User: A lysine at the end of a helix stands out in the site on this target, a DUF4440 domain-containing protein from Burkholderiaceae. The binder is a helical minibinder of 82 residues.

The target sequence: MNNSNPYFKELGDIHVEIQALFDGSADHGALERIMARFAPQFTLVMPSGLALDHASLRATFAKLNGARPGSQITIRDMEIVSEYPSGAVVKYREYQRDSAGNANVRRSTAVMDLDAHGKVTWRHLQETFCME

The starting binder: SDEEREELRRLLGRMAPMLARIRERDLEENGDDEEAAFTAEEALGLVALFFPDAYRLIREPGLEDVFVAFFDDLKRRVRAAR

Predicted complex (target, then binder):
């Protein structure tokens, strides 16, 4: 298994920035840098079944800036489900916790695009909460 | 049930600091404009995003009022602290 592929790198990189945003330690440009990683037509289905698009995701992240002090996000069990020249479908497990002791685990499937420069962009995300 | 209502109140208490921080920033940016403010629907979306046990309980018949009362009280407390 190649651990240096661009999709696995992006999974790690974006969550470092999201963690800093939730924690309140990110700089002023962090929200726009995070949002630039998503395709304009990006969609997300949350564990509840509720849907977000690019604009509503941005609004959600803006509200969450500094809202979860001590936020820690860990990505594990990354796998390629299907890979092709222009992108991939990946799956992974995401652990979140904060300093208040609130924690959750989710299993996620992401559709990712890869451009000619090797840049990964998020096209769609589906999440399900894990039991324990 | 009374047990489920108490469990939901306990879970909501754990998430209250997060929601209060968001409400406080909302007041700084938008004032007391209820139409532009951080709404109960938006707060429920965040519960659904981070707190699966609380979200599941809120959806049980007869338990939504616990969330509504909690959020109304949270808004009052944040406003009073200003």
């Amino acid at each position: 298994m190649n651990n240096s592929n661009p999709y696995f790198k992006e999974l790690g990189d974006i969550h470092v920035e999201i963690q800093a945003l939730f924690d309140g330690s990110a700089d002023h440009g962090a929200l726009e840098r995070i949002m630039a990683r998503f395709a304009p037509q990006f969609t997300l289905v949350m564990p509840s079944g509720l849907a977000l698009d690019h604009a509503s995701l941005r609004a959600t992240f803006a509200k969450l800036n500094g809202a979860r002090p001590g936020s820690q996000i860990t990505i594990r069990d990354m796998e390629i489900v299907s890979e092709y020249p222009s992108g991939a479908v990946v799956k992974y497990r995401e652990y979140q916790r904060d300093s208040a002791g609130n924690a959750n685990v989710r299993r996620s499937t992401a559709v990712m695009d890869l451009d000619a420069h090797g840049k990964v962009t998020w096209r769609h995300l589906q999440e399900t909460f894990c039991m324990e | 049930s009374d047990e489920e209502r108490e469990e939901l109140r306990r879970l909501l208490g754990r998430m209250a600091p997060m929601l209060a921080r968001i409400r406080e920033r909302d007041l700084e940016e938008n004032g007391d404009d209820e139409e532009a403010a951080f709404t109960a629907e938006e707060a429920l979306g965040l519960v659904a995003l981070f707190f699966p046990d609380a979200y599941r309980l809120i959806r049980e018949p007869g338990l939504e009022d616990v969330f509504v009362a909690f959020f109304d009280d949270l808004k009052r407390r944040v406003r009073a602290a200003r």

What are its variants judged on?

Model: Every verdict on binding comes from evaluating a predicted complex, so structures and outcomes alike are computed rather than measured.

User: The binder's Pro52, in its third helix, rests against the target's Phe129. Does Pro52Ser improve predicted binding?

Model: No, it is predicted to bind worse, so the start remains the running best. Serine still meets Phe129, and the binder's Arg14 gains a hydrogen bond to the target's Asn102. Proline's rigid, nonpolar ring may suit the aromatic neighbour better, or steady the helix.

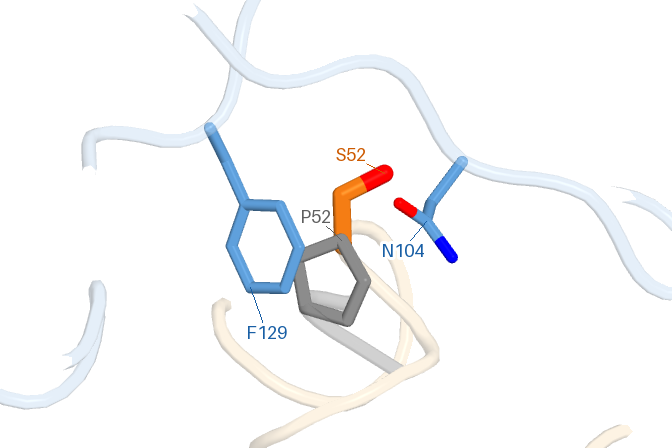
Pro52Ser near the target's Asn104 and Phe129, with the old side chain gray, the new one orange and target residues blue. Dashes in these pictures mark polar contacts in a single prediction; the description keeps to bonds found in a majority of the models.

User: Glu42, in the binder's second helix, lies against the target's Lys63 and forms a salt bridge with it. With Glu42Gln, would the modelled hold be firmer?

Model: No, the predicted hold is about as firm as before, and glutamate stays. Glutamine only grazes Lys63, which suggests the salt bridge adds little, as is common where water competes for the charges.

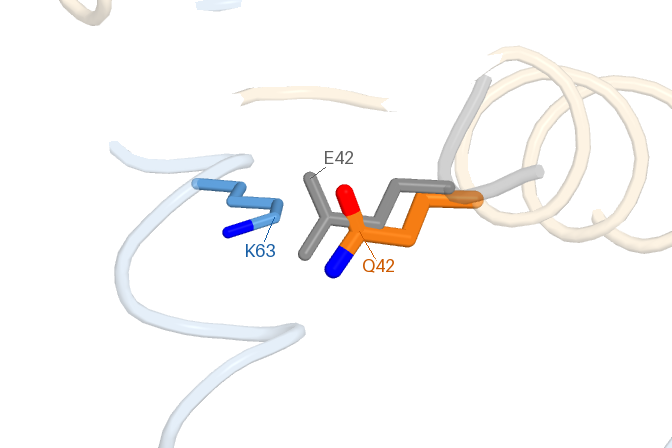
Glu42Gln beside the target's Lys63.

User: Met18, in the binder's first helix, nestles against the target's Ala67 and Arg68. Does Met18Ile hurt?

Model: Yes, it hurts predicted binding badly and is dropped. The variant cannot be placed reliably on the target, so its contacts are unknown. Flexible methionine may fit along this target loop in a way that shorter, branched isoleucine cannot.

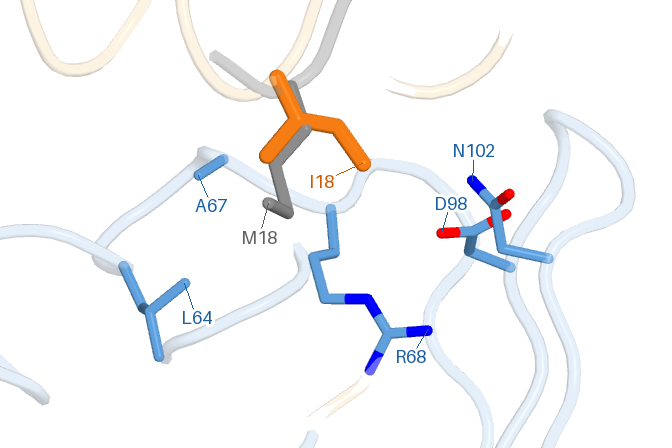
Met18Ile among the target's Leu64, Ala67 and Arg68.

User: The binder's Arg25, also in the first helix, hydrogen-bonds to the target backbone at Ala62, Lys63 and Asn65. Does Arg25Trp make a better design?

Model: No, computed binding is worse, and arginine stays. Tryptophan loses those bonds and just brushes Lys63, though the binder's Arg14 gains a hydrogen bond to the target's Asn102. Arginine probably caps the exposed carbonyls where the target helix ends, a job tryptophan is poorly equipped for.

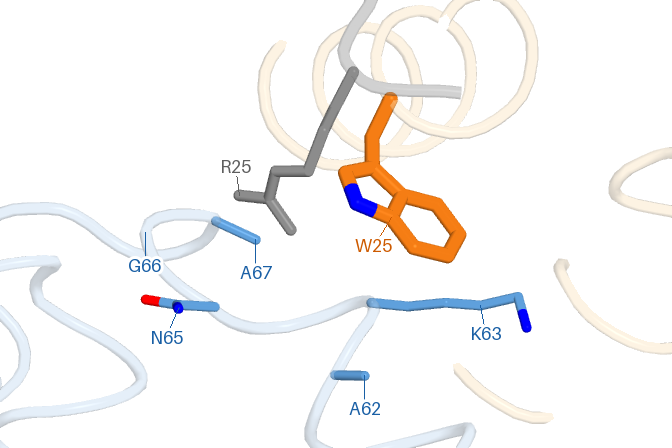
Arg25Trp with the target's Ala62, Lys63 and Asn65.

User: Phe51, in a binder loop, leans on the target's Asn102. Would Phe51His give a firmer predicted grip?

Model: No, the expected grip is about the same, and the running best is unchanged. Histidine lightly touches the target's Asn102 and Phe129, while the target's Lys63 gains contact with the binder's Arg25 and a salt bridge with its Asp26. The phenyl ring seems dispensable.

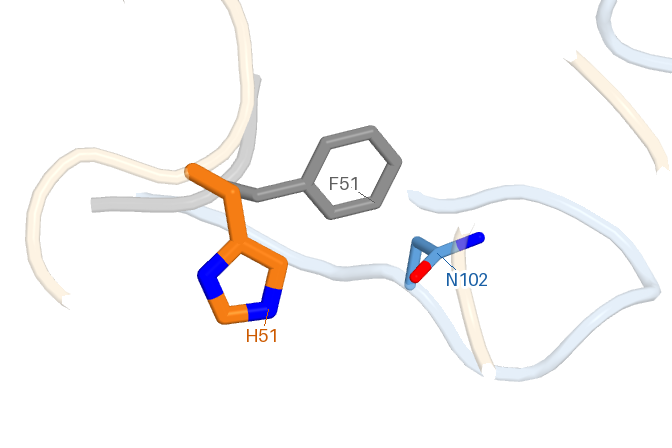
Phe51His next to the target's Asn102.

User: Glu42Arg reverses the charge of the binder residue paired with the target's Lys63. Does that hurt?

Model: Yes, predicted binding weakens, and the mutation is left behind. Arginine finds no lasting partner on the target. The binder's Arg21, Phe38 and Phe50 also lose packing against the target's Ala67, Lys63 and Arg68, respectively. Since neutral glutamine is tolerated, repulsion from the lysine is a likelier cause than the missing salt bridge.

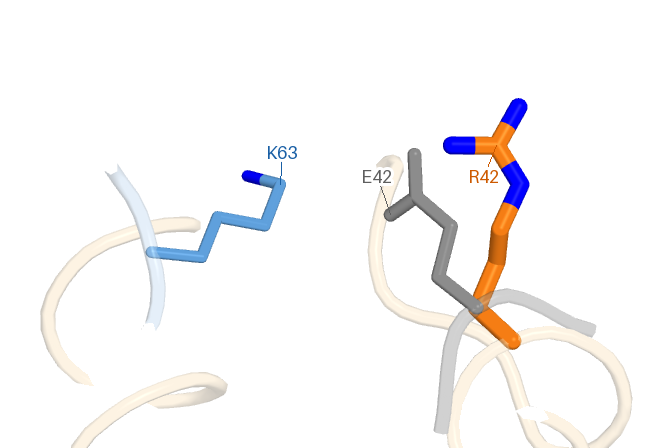
Glu42Arg beside the target's Lys63.

User: Met15, in the binder's first helix, makes no consistent contact with the target. Does Met15Thr improve modelled binding?

Model: Yes, predicted binding goes up, and this variant becomes the running best. Threonine has no stable target contact either, and the binder's Arg14 loses its backbone hydrogen bond to the target's Asn102. The contacts do not explain the gain.

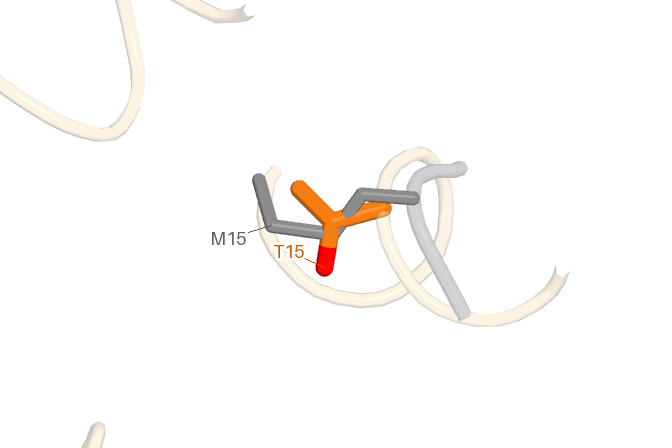
Met15Thr, with no target residue close enough to be drawn.

User: Phe50, in the binder's second helix, sits against the target's Phe22, Leu64, Arg68 and Gln96, and its backbone hydrogen-bonds to the target's Asn104. Would adding Phe50Tyr tighten the computed hold?

Model: No, the predicted hold is far less firm, so phenylalanine stays. Tyrosine keeps Phe22, Leu64 and Gln96 but loses Arg68 and the Asn104 bond. The binder's Arg21 loses a hydrogen bond to the target's Ala67 backbone, while binder Asp26 gains a salt bridge to target Lys63. The added hydroxyl plausibly lacks room or a partner in this partly nonpolar pocket.

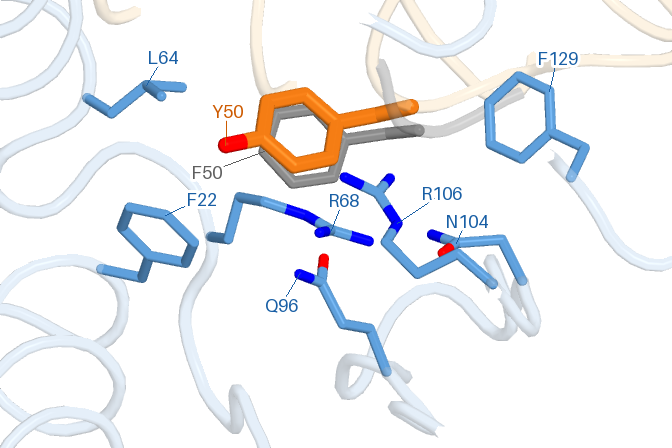
Phe50Tyr among the target's Phe22, Leu64, Arg68, Gln96 and Asn104.

User: Next door, the binder's Leu49 touches the target's Met46, and its backbone hydrogen-bonds to the target's Arg106. Does Leu49Glu do harm?

Model: No, predicted binding is essentially unchanged, and leucine is retained. Glutamate keeps those contacts and adds a salt bridge to Arg106, but comes close to the target's Glu127, so attraction and repulsion may cancel. The binder's Arg21 also loses its bond to the target's Ala67 backbone.

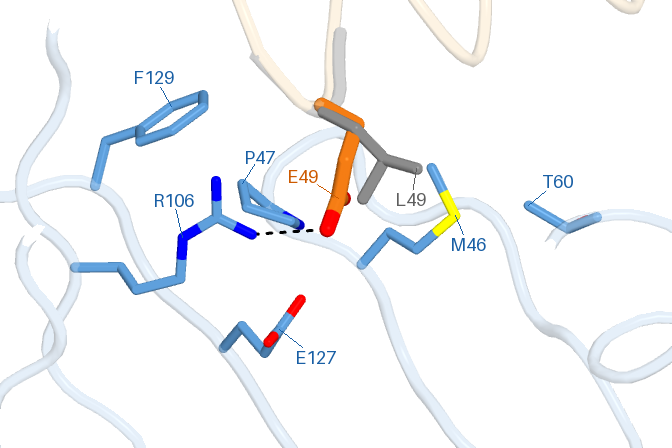
Leu49Glu with the target's Met46, Arg106 and Glu127.

User: Ile22, in the binder's first helix, lies against the target's Lys63 and Ala67. Is Ile22Asp expected to bind better?

Model: No, it is predicted to bind far worse and is discarded. No trustworthy arrangement of the complex emerges. Isoleucine probably covers the alanine and the lysine's hydrocarbon stem, where a short, charged aspartate would be costly to bury despite the positive charge nearby.

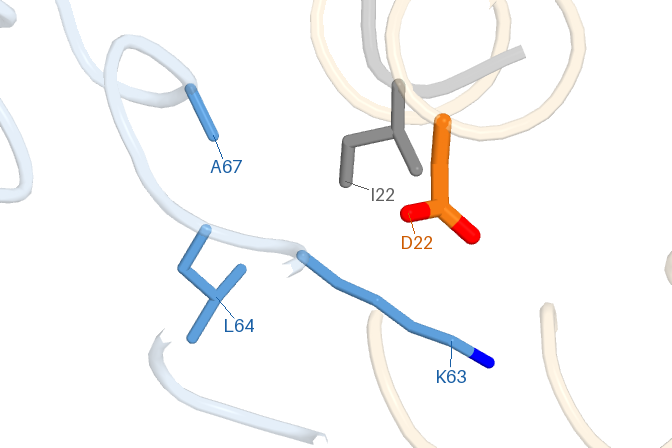
Ile22Asp near the target's Lys63, Leu64 and Ala67.

User: Back in the binder's loop, Phe51 still leans on the target's Asn102. With Phe51Ser, would the modelled binder hold on more firmly?

Model: Yes, more firmly in the prediction, and Phe51Ser joins Met15Thr in the running best. Serine itself has no persistent target contact. The binder's Arg14 now rests on the target's Gly101 and regains its backbone bond to Asn102, while binder Arg21 loses its bond to target Ala67 and binder Phe50 leaves target Gln96. A small residue may let Arg14 settle in a way that the rings of phenylalanine and histidine do not.

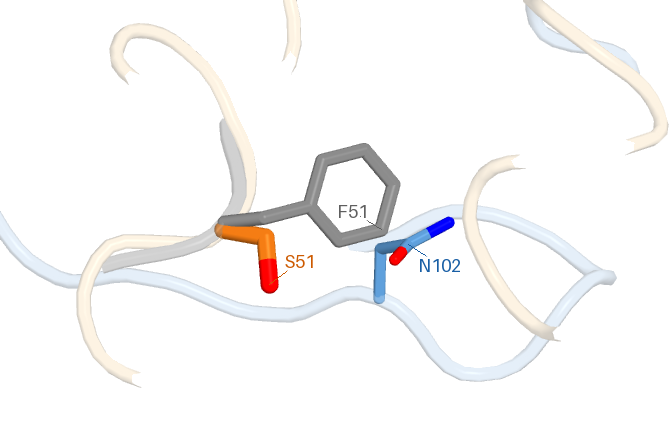
Phe51Ser next to the target's Asn102.

User: The binder's Arg21, in the first helix, lies along the target's Ala67 and Pro69. Does Arg21Phe hurt?

Model: No, it helps predicted binding and is carried into the running best. Phenylalanine keeps Ala67 and trades Pro69 for the target's Gly66. Glycine and alanine leave the loop's backbone accessible, and a flat, nonpolar ring may cover it better than a mobile, charged chain.

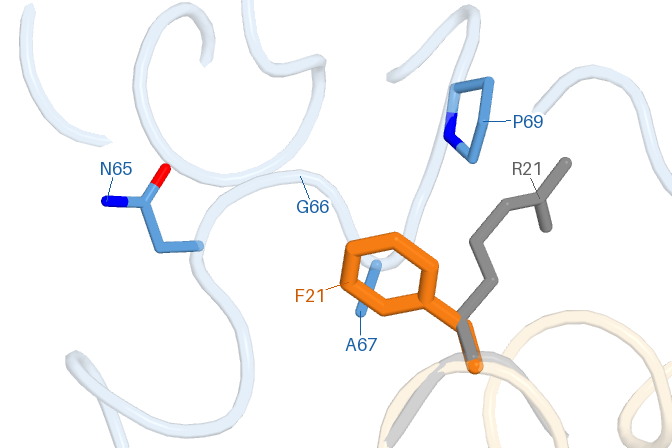
Arg21Phe with the target's Gly66, Ala67 and Pro69.

User: In this running best, the binder's Leu49 still touches the target's Met46 and bonds through its backbone to the target's Arg106. Does Leu49Glu improve things here?

Model: No, computed binding stays about the same, and leucine remains. Glutamate again preserves those contacts and pairs with Arg106 while approaching the target's Glu127. The same trade between charges seems to apply.

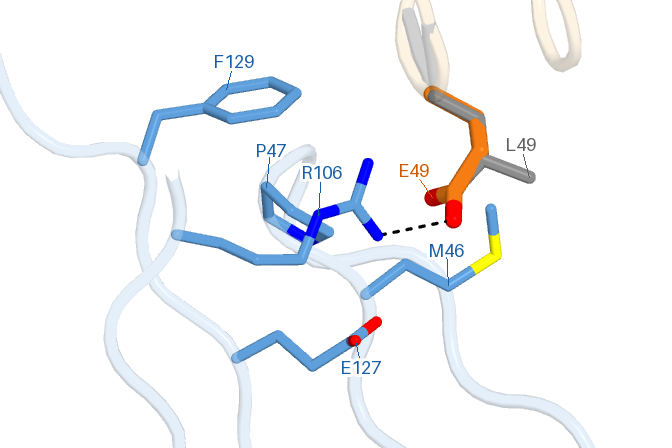
Leu49Glu near the target's Met46, Arg106 and Glu127.

User: The binder's Phe50 now contacts the target's Phe22, Leu64 and Arg68. Would Phe50Ile make the expected hold firmer?

Model: No, it is predicted to hold about as firmly, and is not adopted. Isoleucine gives up Phe22 and Leu64 but keeps Arg68, touches the target's Asn102 and makes a backbone hydrogen bond to its Asn104. These contacts may compensate for the shorter reach.

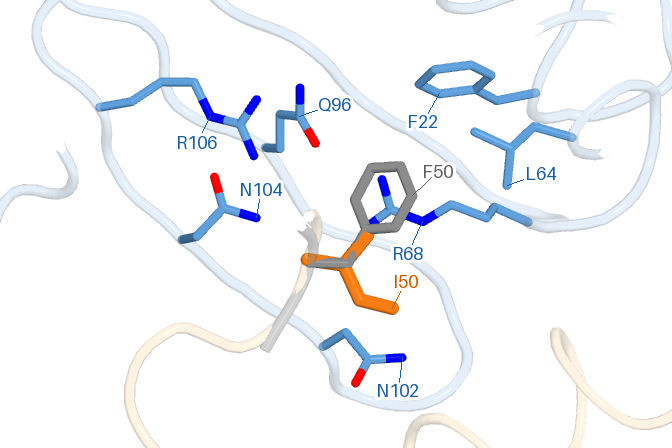
Phe50Ile among the target's Phe22, Leu64, Arg68, Asn102 and Asn104.

User: Phe50Arg replaces that same binder ring beside the target's Phe22, Leu64 and Arg68. Does it hurt?

Model: Yes, predicted binding falls sharply, and phenylalanine stays. The binder has no dependable placement from which to read contacts. A long, positive side chain is probably ill suited to nonpolar neighbours and to Arg68. Together with tyrosine and isoleucine, this suggests the pocket prefers a purely hydrocarbon side chain.

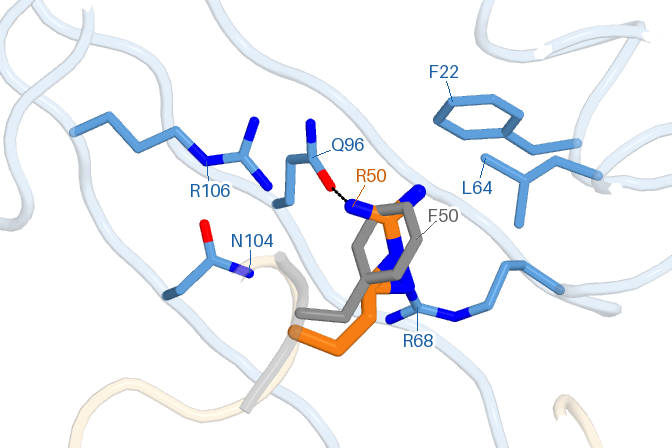
Phe50Arg among the target's Phe22, Leu64 and Arg68.

User: Leu11, in the binder's first helix, only skims the target's Asn102. Does Leu11Thr raise predicted binding?

Model: No, predicted binding stays about level, and leucine is kept. Threonine touches Asn102 just as faintly, so this position seems peripheral.

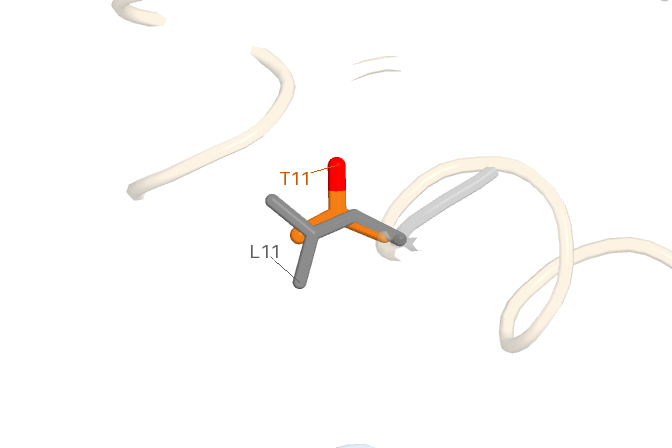
Leu11Thr, with no target residue near enough to be shown.

User: Which design comes out best overall?

Model: The one carrying Met15Thr, Arg21Phe and Phe51Ser. It is predicted to bind far better than the start, and its interface is modelled with confidence.

Its sequence: SDEEREELRRLLGRTAPMLAFIRERDLEENGDDEEAAFTAEEALGLVALFSPDAYRLIREPGLEDVFVAFFDDLKRRVRAAR

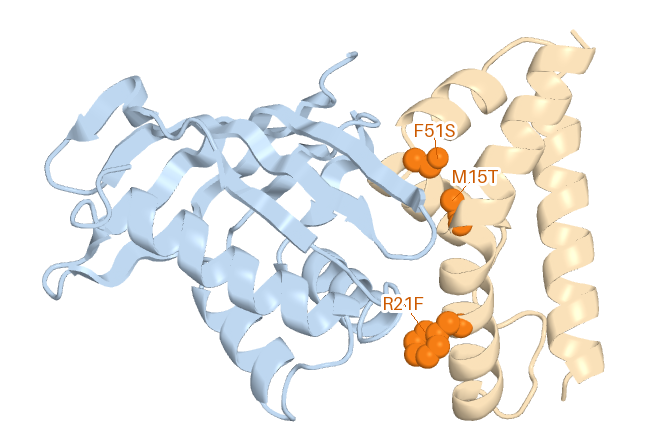
The whole final complex, with the target pale blue, the binder pale orange and the side chains that differ from the start as orange spheres.

User: What does this target want from a binder?

Model: The predictions favor nonpolar cover over the target's stretch from Lys63 to Arg68, supplied by the binder's flexible Met18, aromatic Phe21 and aliphatic Ile22, with its Arg25 bonding to the target backbone. They also favor a hydrocarbon side chain at binder position 50, where phenylalanine and isoleucine fare alike, and proline at 52 against the target's Phe129.

Around that core, serine at binder position 51 and threonine at 15 are favored without lasting target contacts. Position 42 accepts glutamate or glutamine, and 49 leucine or glutamate. The binder's Arg14, Phe38 and Leu46 also meet the target, but no variant tests them.

The predictions argue against branched isoleucine at binder position 18, aspartate at 22, tryptophan at 25, a positive charge at 42, tyrosine or arginine at 50, and serine at 52. On this surface, they reward well-fitted nonpolar contacts and hydrogen bonds to the target backbone more than added salt bridges.